Mutating a minibinder against a Trichoplax phosphatase

The starting design is a helical minibinder of 69 residues, set against diphosphoinositol-polyphosphate diphosphatase from Trichoplax. Every structure and outcome here is computed, and none is measured.

Target sequence: MVKTYYPDGFRKRAGCVCFRDDTEREILLVSSIKSPNSWTIPSGSVEPKEEFHQAAVREVVEEAGVKGVLGRCIGVFDYTEKKRRTTLYALLVTEMFDEWKDMDRGRKRKWFIKSNILPNLKPNERGWMCRALQIDQ

Starting binder: MTREEQIELAKSSFYFYLEQARERGRISPEEFKKAFARIRRWFGRQGYDEEDVSRTLDEVLEAFLARLQ

Here is the predicted structure of the unmutated complex.
């Protein structure tokens, strides 16, 4: 897979904060393949000739098996230690597929109540995910 | 991304939602009404004017229904 980068060497990534309904109280996360008890925002590399919002929708289909209505850009969040820069959009989930690409790789998906989400987040990535989810540490 | 670009993306996403629902043949009128109301509220919460949101979604629905004929 060919990855794309910003001029400063940070990898271009995109994904969605996926909401169960319009209250935005529950967020869909996916399990980390390497650390299956840890959860992360579905996101991945922006491919050549792909816009950020296109990559975001593709990544949630592939990683979480969901589609929905795309909303606001939540923001751009750096994970400096790994030189990753992730653009996130809000997504109101309207469809959940029973089978999806990353399910075959053992990736799980789960709804979390936003206020209780912090201890479930992948430890090494809590910093940027907390900023993206607007959660106090 | 500009507010106008976000509106156009949301319109395309809603149109895509309607196409997927039609192809599945699984959405009842009751389920559709709930989905439509939820989507409308969600855009309103994101700062769009209520009348603009309603008009936008109605335009998408009308265009979608016109294509079924």

The binder lays two helices across a patch made largely of strands. From its first helix, L9, S13 and Y17 touch target H53, V69 and T94 respectively, and R24 forms a salt bridge with target E95. From its second, I39 and F43 meet target V69, W42 lies against target residues 69–71 and 90–92, R38, R41 and R45 gather at target D22, and Q46 reaches target R72. All mutations are in the binder, and each design is built from and compared with the running best, initially this one.

What does Q6F/Q46E do? Computed binding goes down sharply. Q6, in the first helix, only grazes target R72 and C73, while Q46 hydrogen-bonds to the backbone of that arginine. Glutamate might seem a natural partner for it, but lacks the amide hydrogens that glutamine can donate. That is only a possible cause, since the model cannot place this double mutant reliably.

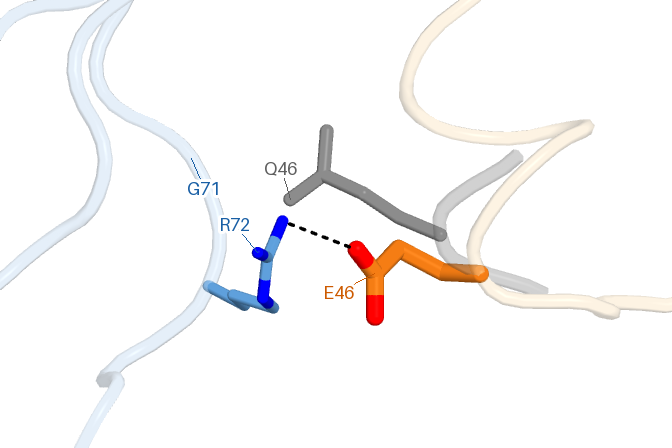
Q46E beside target G71 and R72, with the old side chain gray, the new one orange and target residues blue. The close-ups each come from a single predicted structure, whose polar contacts are dashed; only those that persist from model to model count as bonds in the text.

How does Q6G/F43Q fare? It ranks worse. F43 normally covers target V69, and a polar glutamine is probably a poorer match for that greasy side chain. Glycine may also loosen the first helix. No dependable binding position emerges to tell these effects apart.

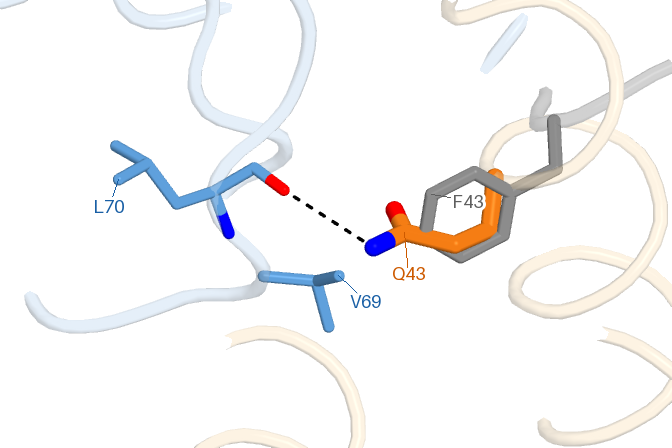
F43Q near target V69 and L70.

What comes of F16Y/R38H/W42Y? It underperforms badly in silico, with no trustworthy docking. F16, in the first helix, has no lasting target contact, but R38 leans on target D21 and D22, and W42 both covers the strands and hydrogen-bonds to target E24. Tyrosine's single ring may cover too little, and histidine gives up a dependable positive charge beside the aspartates.

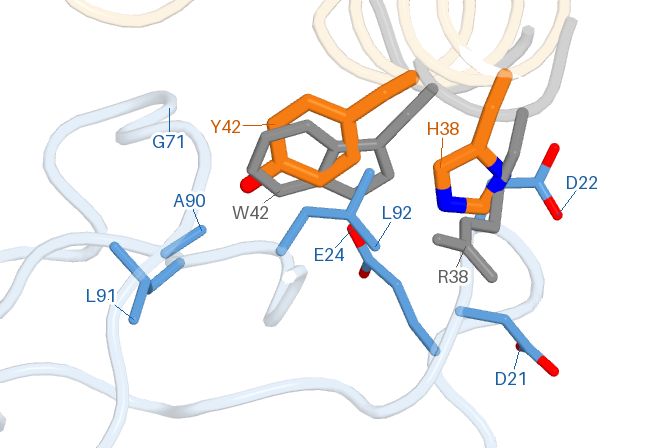
W42Y and R38H with target D21, D22, E24, L91 and L92.

What about R24F/F43L? The pair is predicted to be harmless, ranking about level with the running best, which stays in place. The salt bridge to target E95 and the contact from position 43 to target V69 both disappear, as does binder R45's bridge to target D22. Meanwhile binder S13 gains a hydrogen bond to the backbone of target G68, and binder Q46 meets target G71. The lost contacts seem dispensable, or else the gains offset them.

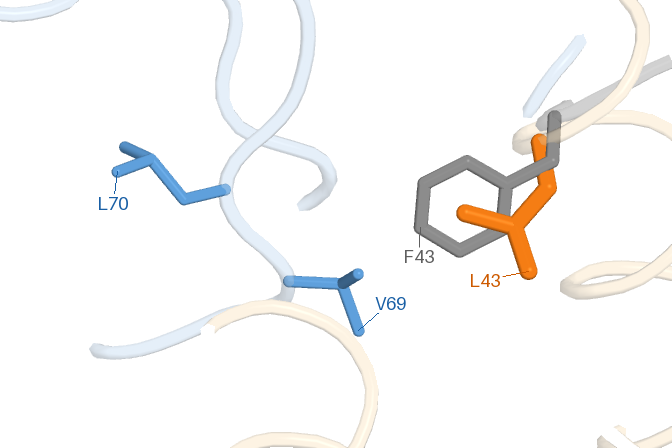
F43L near target V69 and L70.

Where does R38Y/W42L land? It ranks far worse, and its placement is uncertain. Both mutations lie in the second helix. Leucine is hydrophobic but has neither tryptophan's broad face nor its ring NH, and tyrosine removes a charge beside target D21 and D22. Either could contribute.

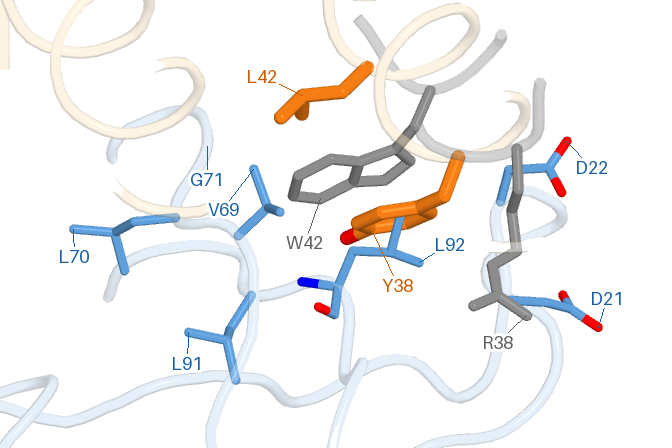
W42L and R38Y overlaid near target D21, D22, V69 and L92.

What happens with Q20R/R41Y/W42F? The set is predicted to be very harmful, and the model finds no convincing complex. Q20, in the first helix, only brushes target K67 and E95. Tyrosine cannot reproduce R41's salt bridge to target D22, while phenylalanine at 42 is smaller than tryptophan and cannot donate its hydrogen bond. A ring alone may not be enough there.

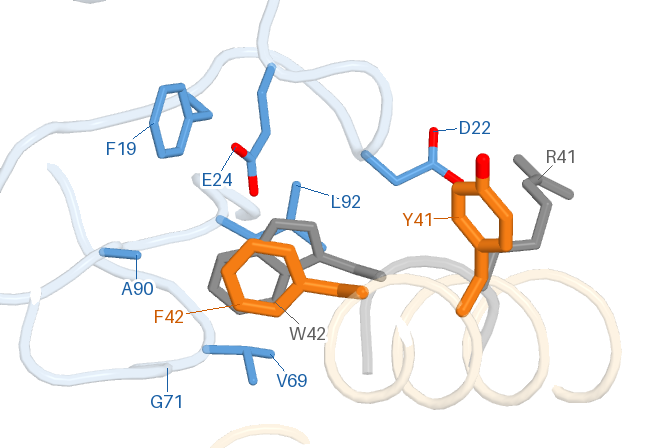
W42F and R41Y with target F19, D22, E24, V69 and L92.

How does Q20L/Y48F compare? Computed binding goes up substantially, and this becomes the running best. L20 just reaches target E95, and F48, in the loop after the second helix, now grazes target G71, where tyrosine had no steady contact. Elsewhere, binder Q6 hydrogen-bonds to the backbone of target C73, F14 meets target V69, and R45 touches target T23 while losing its bridge to D22. Less polar side chains at the rim may help the helices settle, but such light contacts do not fully explain the gain.

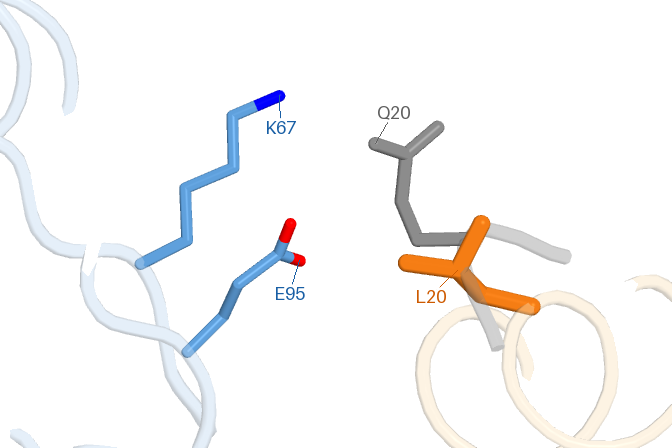
Q20L beside target K67 and E95.

What is the effect of L9I/A10M/F43Y? It outperforms the running best in silico and replaces it. In the first helix, I9 keeps the contact with target H53 and adds L70 and G71, whereas M10 loses alanine's faint touch on target V69 and L70. Y43 rests against target L70 and hydrogen-bonds to its backbone, plausibly through the added hydroxyl. Binder M1 also reaches target R72 and C73, although the recent Q6 and F14 contacts fade. The credit cannot be divided among the mutations.

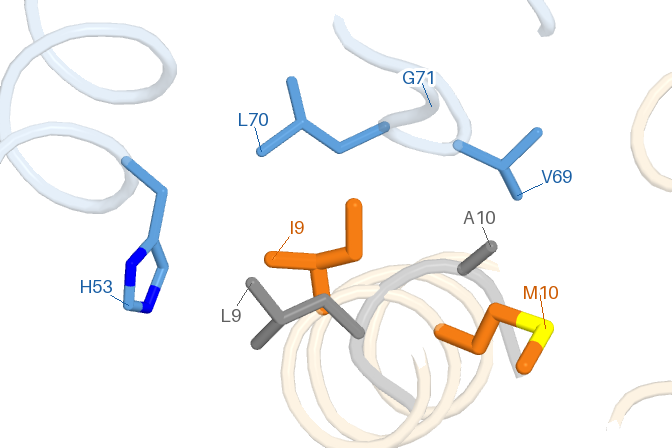
L9I and A10M with target H53, V69, L70 and G71.

What follows from S13V/Q46I/F48Y? Computed binding drops steeply, leaving no reliable arrangement. In the running best, S13 hydrogen-bonds to the backbone of target L70, Q46 bonds to target R72, and F48 lies against target G71 and R72. Valine and isoleucine have no side-chain groups for such bonds, so they may leave polar target atoms covered without partners. F48Y also undoes an earlier mutation.

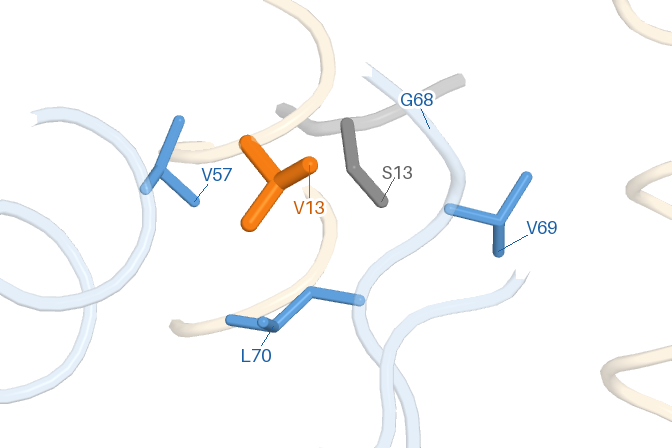
S13V among target V57, G68, V69 and L70.

How does I27N/W42R turn out? It ranks far worse and cannot be docked with confidence. I27 sits in a binder loop with no steady target contact, so suspicion falls on position 42. Arginine puts a flexible, charged chain where a flat ring covers target V69, L70, L91 and L92.

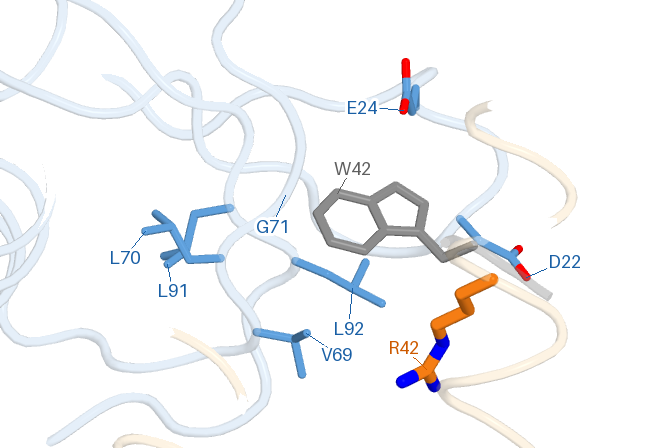
W42R with target D22, E24, V69, L70 and L92.

And A21L/W42R? This pair is predicted to be strongly harmful, with no settled binding position. A21, in the first helix, makes no lasting contact with the target. The shared loss of tryptophan's packing is the likelier cause.

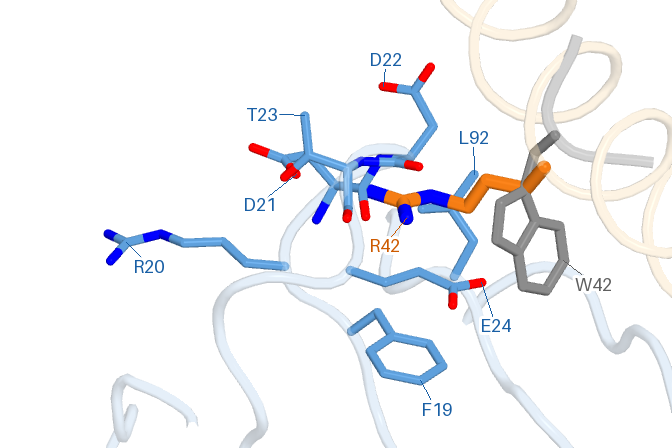
W42R overlaid near target F19, D22, E24 and L92.

What does W42R/R45N/E59A bring? It underperforms by a wide margin in silico. Beyond the tryptophan, it replaces R45, which hydrogen-bonds to the backbone of target D22, with an asparagine that may be too short to reach. E59, in the third helix, has no steady target contact. The modelled complex is too uncertain to show new contacts.

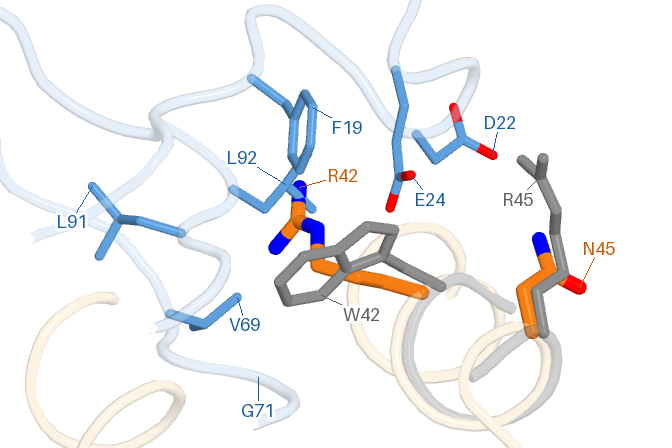
W42R and R45N overlaid near target D22, E24, V69 and L92.

What becomes of L20F/R38Y/Y43E? Computed binding falls a long way, and the docking is unreliable. In the running best, L20 fits against target K67, E95 and F97, and R38 against target D22 and L92, so rigid rings might crowd either site. Glutamate at 43 removes both the ring and the hydrogen-bond donor facing target L70. W42 alone is evidently not sufficient in the model.

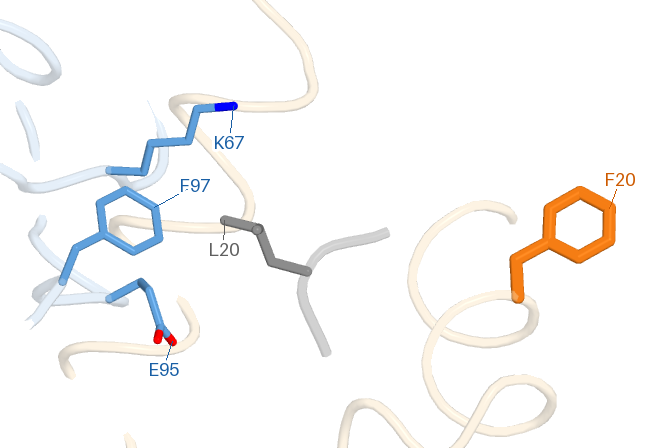
L20F overlaid near target K67, E95 and F97.

Where does T2S/W42R rank? It ranks far worse. Position 2, at the binder's tip, has no steady target contact before or after, making this nearly a test of W42R alone. The binder adopts a different position, with R42 forming a salt bridge to target D22. That ion pair appears to be a poor trade for broad hydrophobic contact.

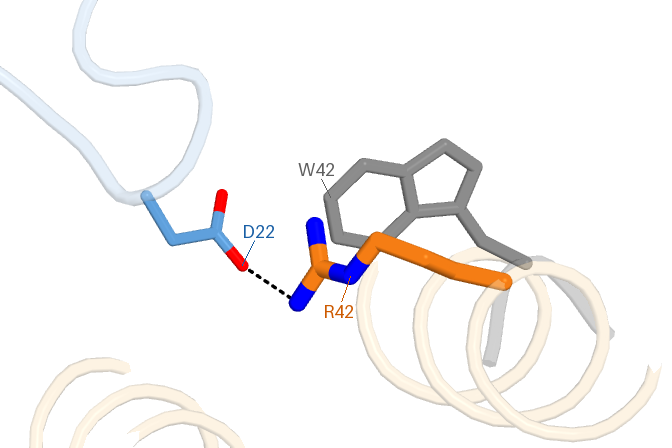
W42R beside target D22, with the two binders superposed.

How does E8D/S13M/W42Y do? It is predicted to be very harmful and yields no credible complex. E8, in the first helix, only skims target H53. Methionine at 13 adds bulk close to target V69 and L70 and lacks serine's hydroxyl, while tyrosine again shrinks the ring at 42. Both are plausible causes.

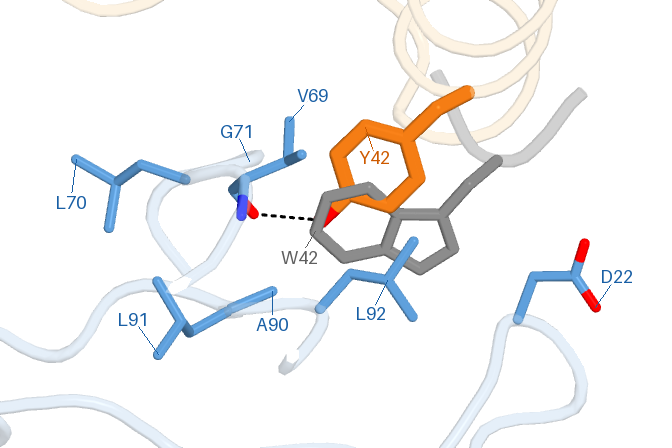
W42Y with target D22, V69, L70, L91 and L92.

What does I27N/A37R change? It ranks better and becomes the running best. Neither the loop position 27 nor position 37 in the second helix holds a steady target contact, before or after. Binder Y17 gains contact with target V69, and W42 loses its hydrogen bond to target E24 while gaining one to the V69 backbone. An indirect adjustment of the helices is possible, but the contacts leave the cause open. The result also suggests that W42R drove the loss in I27N/W42R.

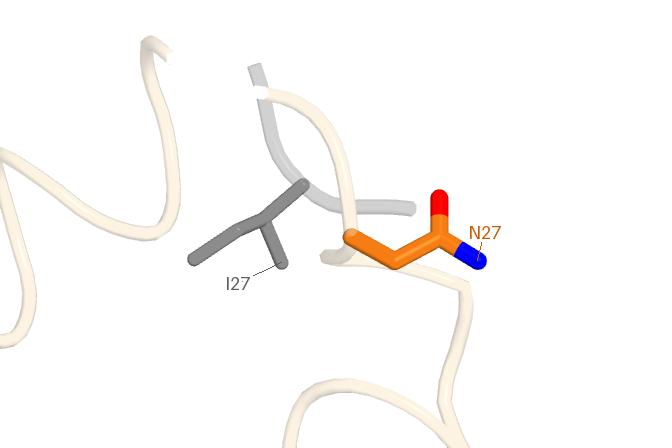
I27N on superposed binders, with no target residue near enough to draw.

What is the outcome of E23R/W42R? Computed binding goes down heavily, with no firm placement. Binder E23, in the first helix, has no stable target contact. W42, by contrast, now hydrogen-bonds to the backbone of target V69 and L70 as well as covering them, and arginine probably cannot reproduce that fit.

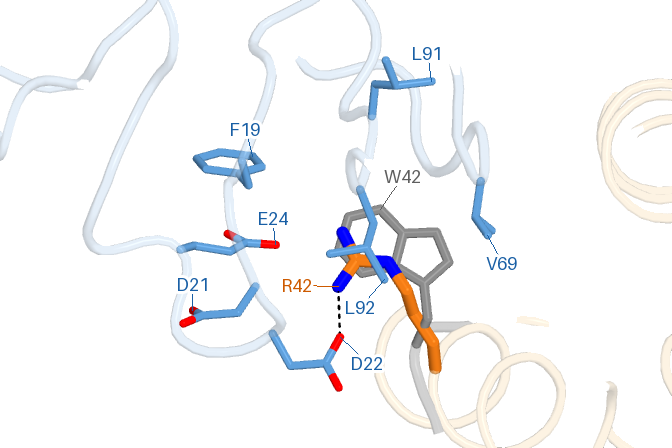
W42R with target F19, D22, E24, V69 and L92.

How about R22K/W42R/E50A? It underperforms severely in silico. Binder positions 22 and 50, in the first and third helices, stay out of steady contact. The binder shifts, and R42 bridges to target E24 but also presses against the like-charged target R72. Binder Y17 leaves target V69, and the salt bridges from binder R24 and R41 break. Again, a new ion pair does not seem to repay the lost packing.

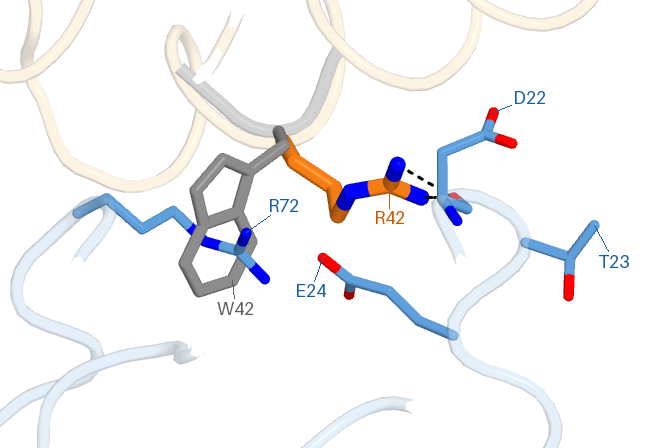
W42R near target D22, T23, E24 and R72, with the binders superposed.

What results from E23R/W42R/E50A? It ranks far worse, and its docking is doubtful. Neither binder glutamate has a steady target contact. Making the binder more positive at those sites apparently cannot compensate for removing tryptophan from the strands.

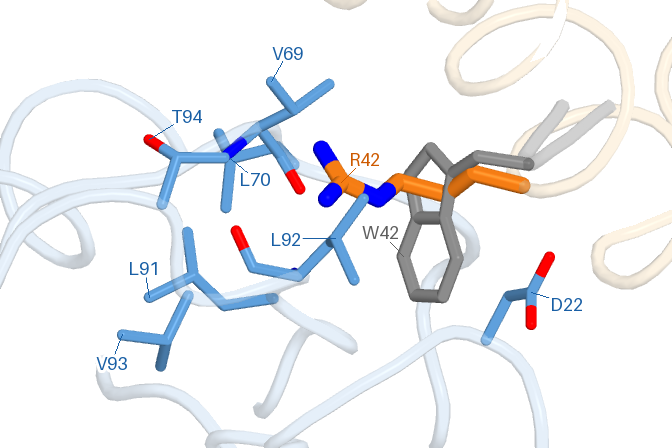
W42R overlaid near target D22, V69, L70, L91 and L92.

The best design overall carries Q20L/Y48F, L9I/A10M/F43Y and I27N/A37R. It ranks far better than the start, and its interface is predicted with confidence.

Final binder: MTREEQIEIMKSSFYFYLELARERGRNSPEEFKKAFRRIRRWYGRQGFDEEDVSRTLDEVLEAFLARLQ

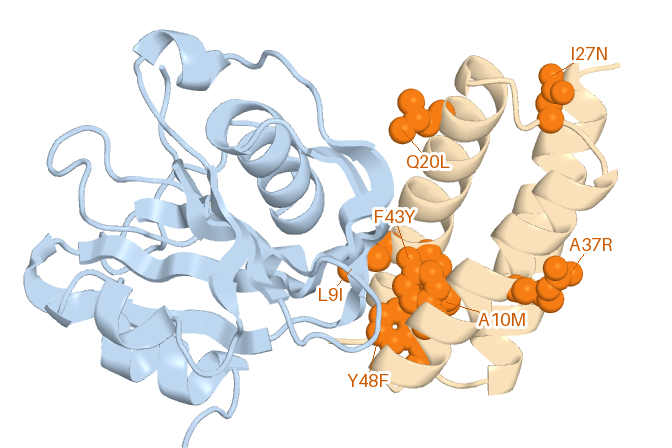
The final complex, with the target pale blue, the binder pale orange and side chains that differ from the start as orange spheres.

Above all, the predictions favor tryptophan at binder position 42, spread over target residues 69–71 and 90–92. Every design with tyrosine, phenylalanine, leucine or arginine there ranks far worse, although each carries other mutations too. Around it, the favored design packs I9, Y17 and I39 against the target's V69 and L70 region, with nonpolar L20 and F48 at the rim.

The predictions also favor hydrogen bonds to the target's backbone, from a small serine at binder position 13 and tyrosine at 43 to target L70, and from glutamine at 46 to target R72. Binder R41 and R45 complement target D22, while R24's bridge to target E95 appears less important. On this evidence, it is best to avoid replacing W42, putting larger nonpolar residues at 13, removing the amide at 46, or placing glutamine or glutamate at 43.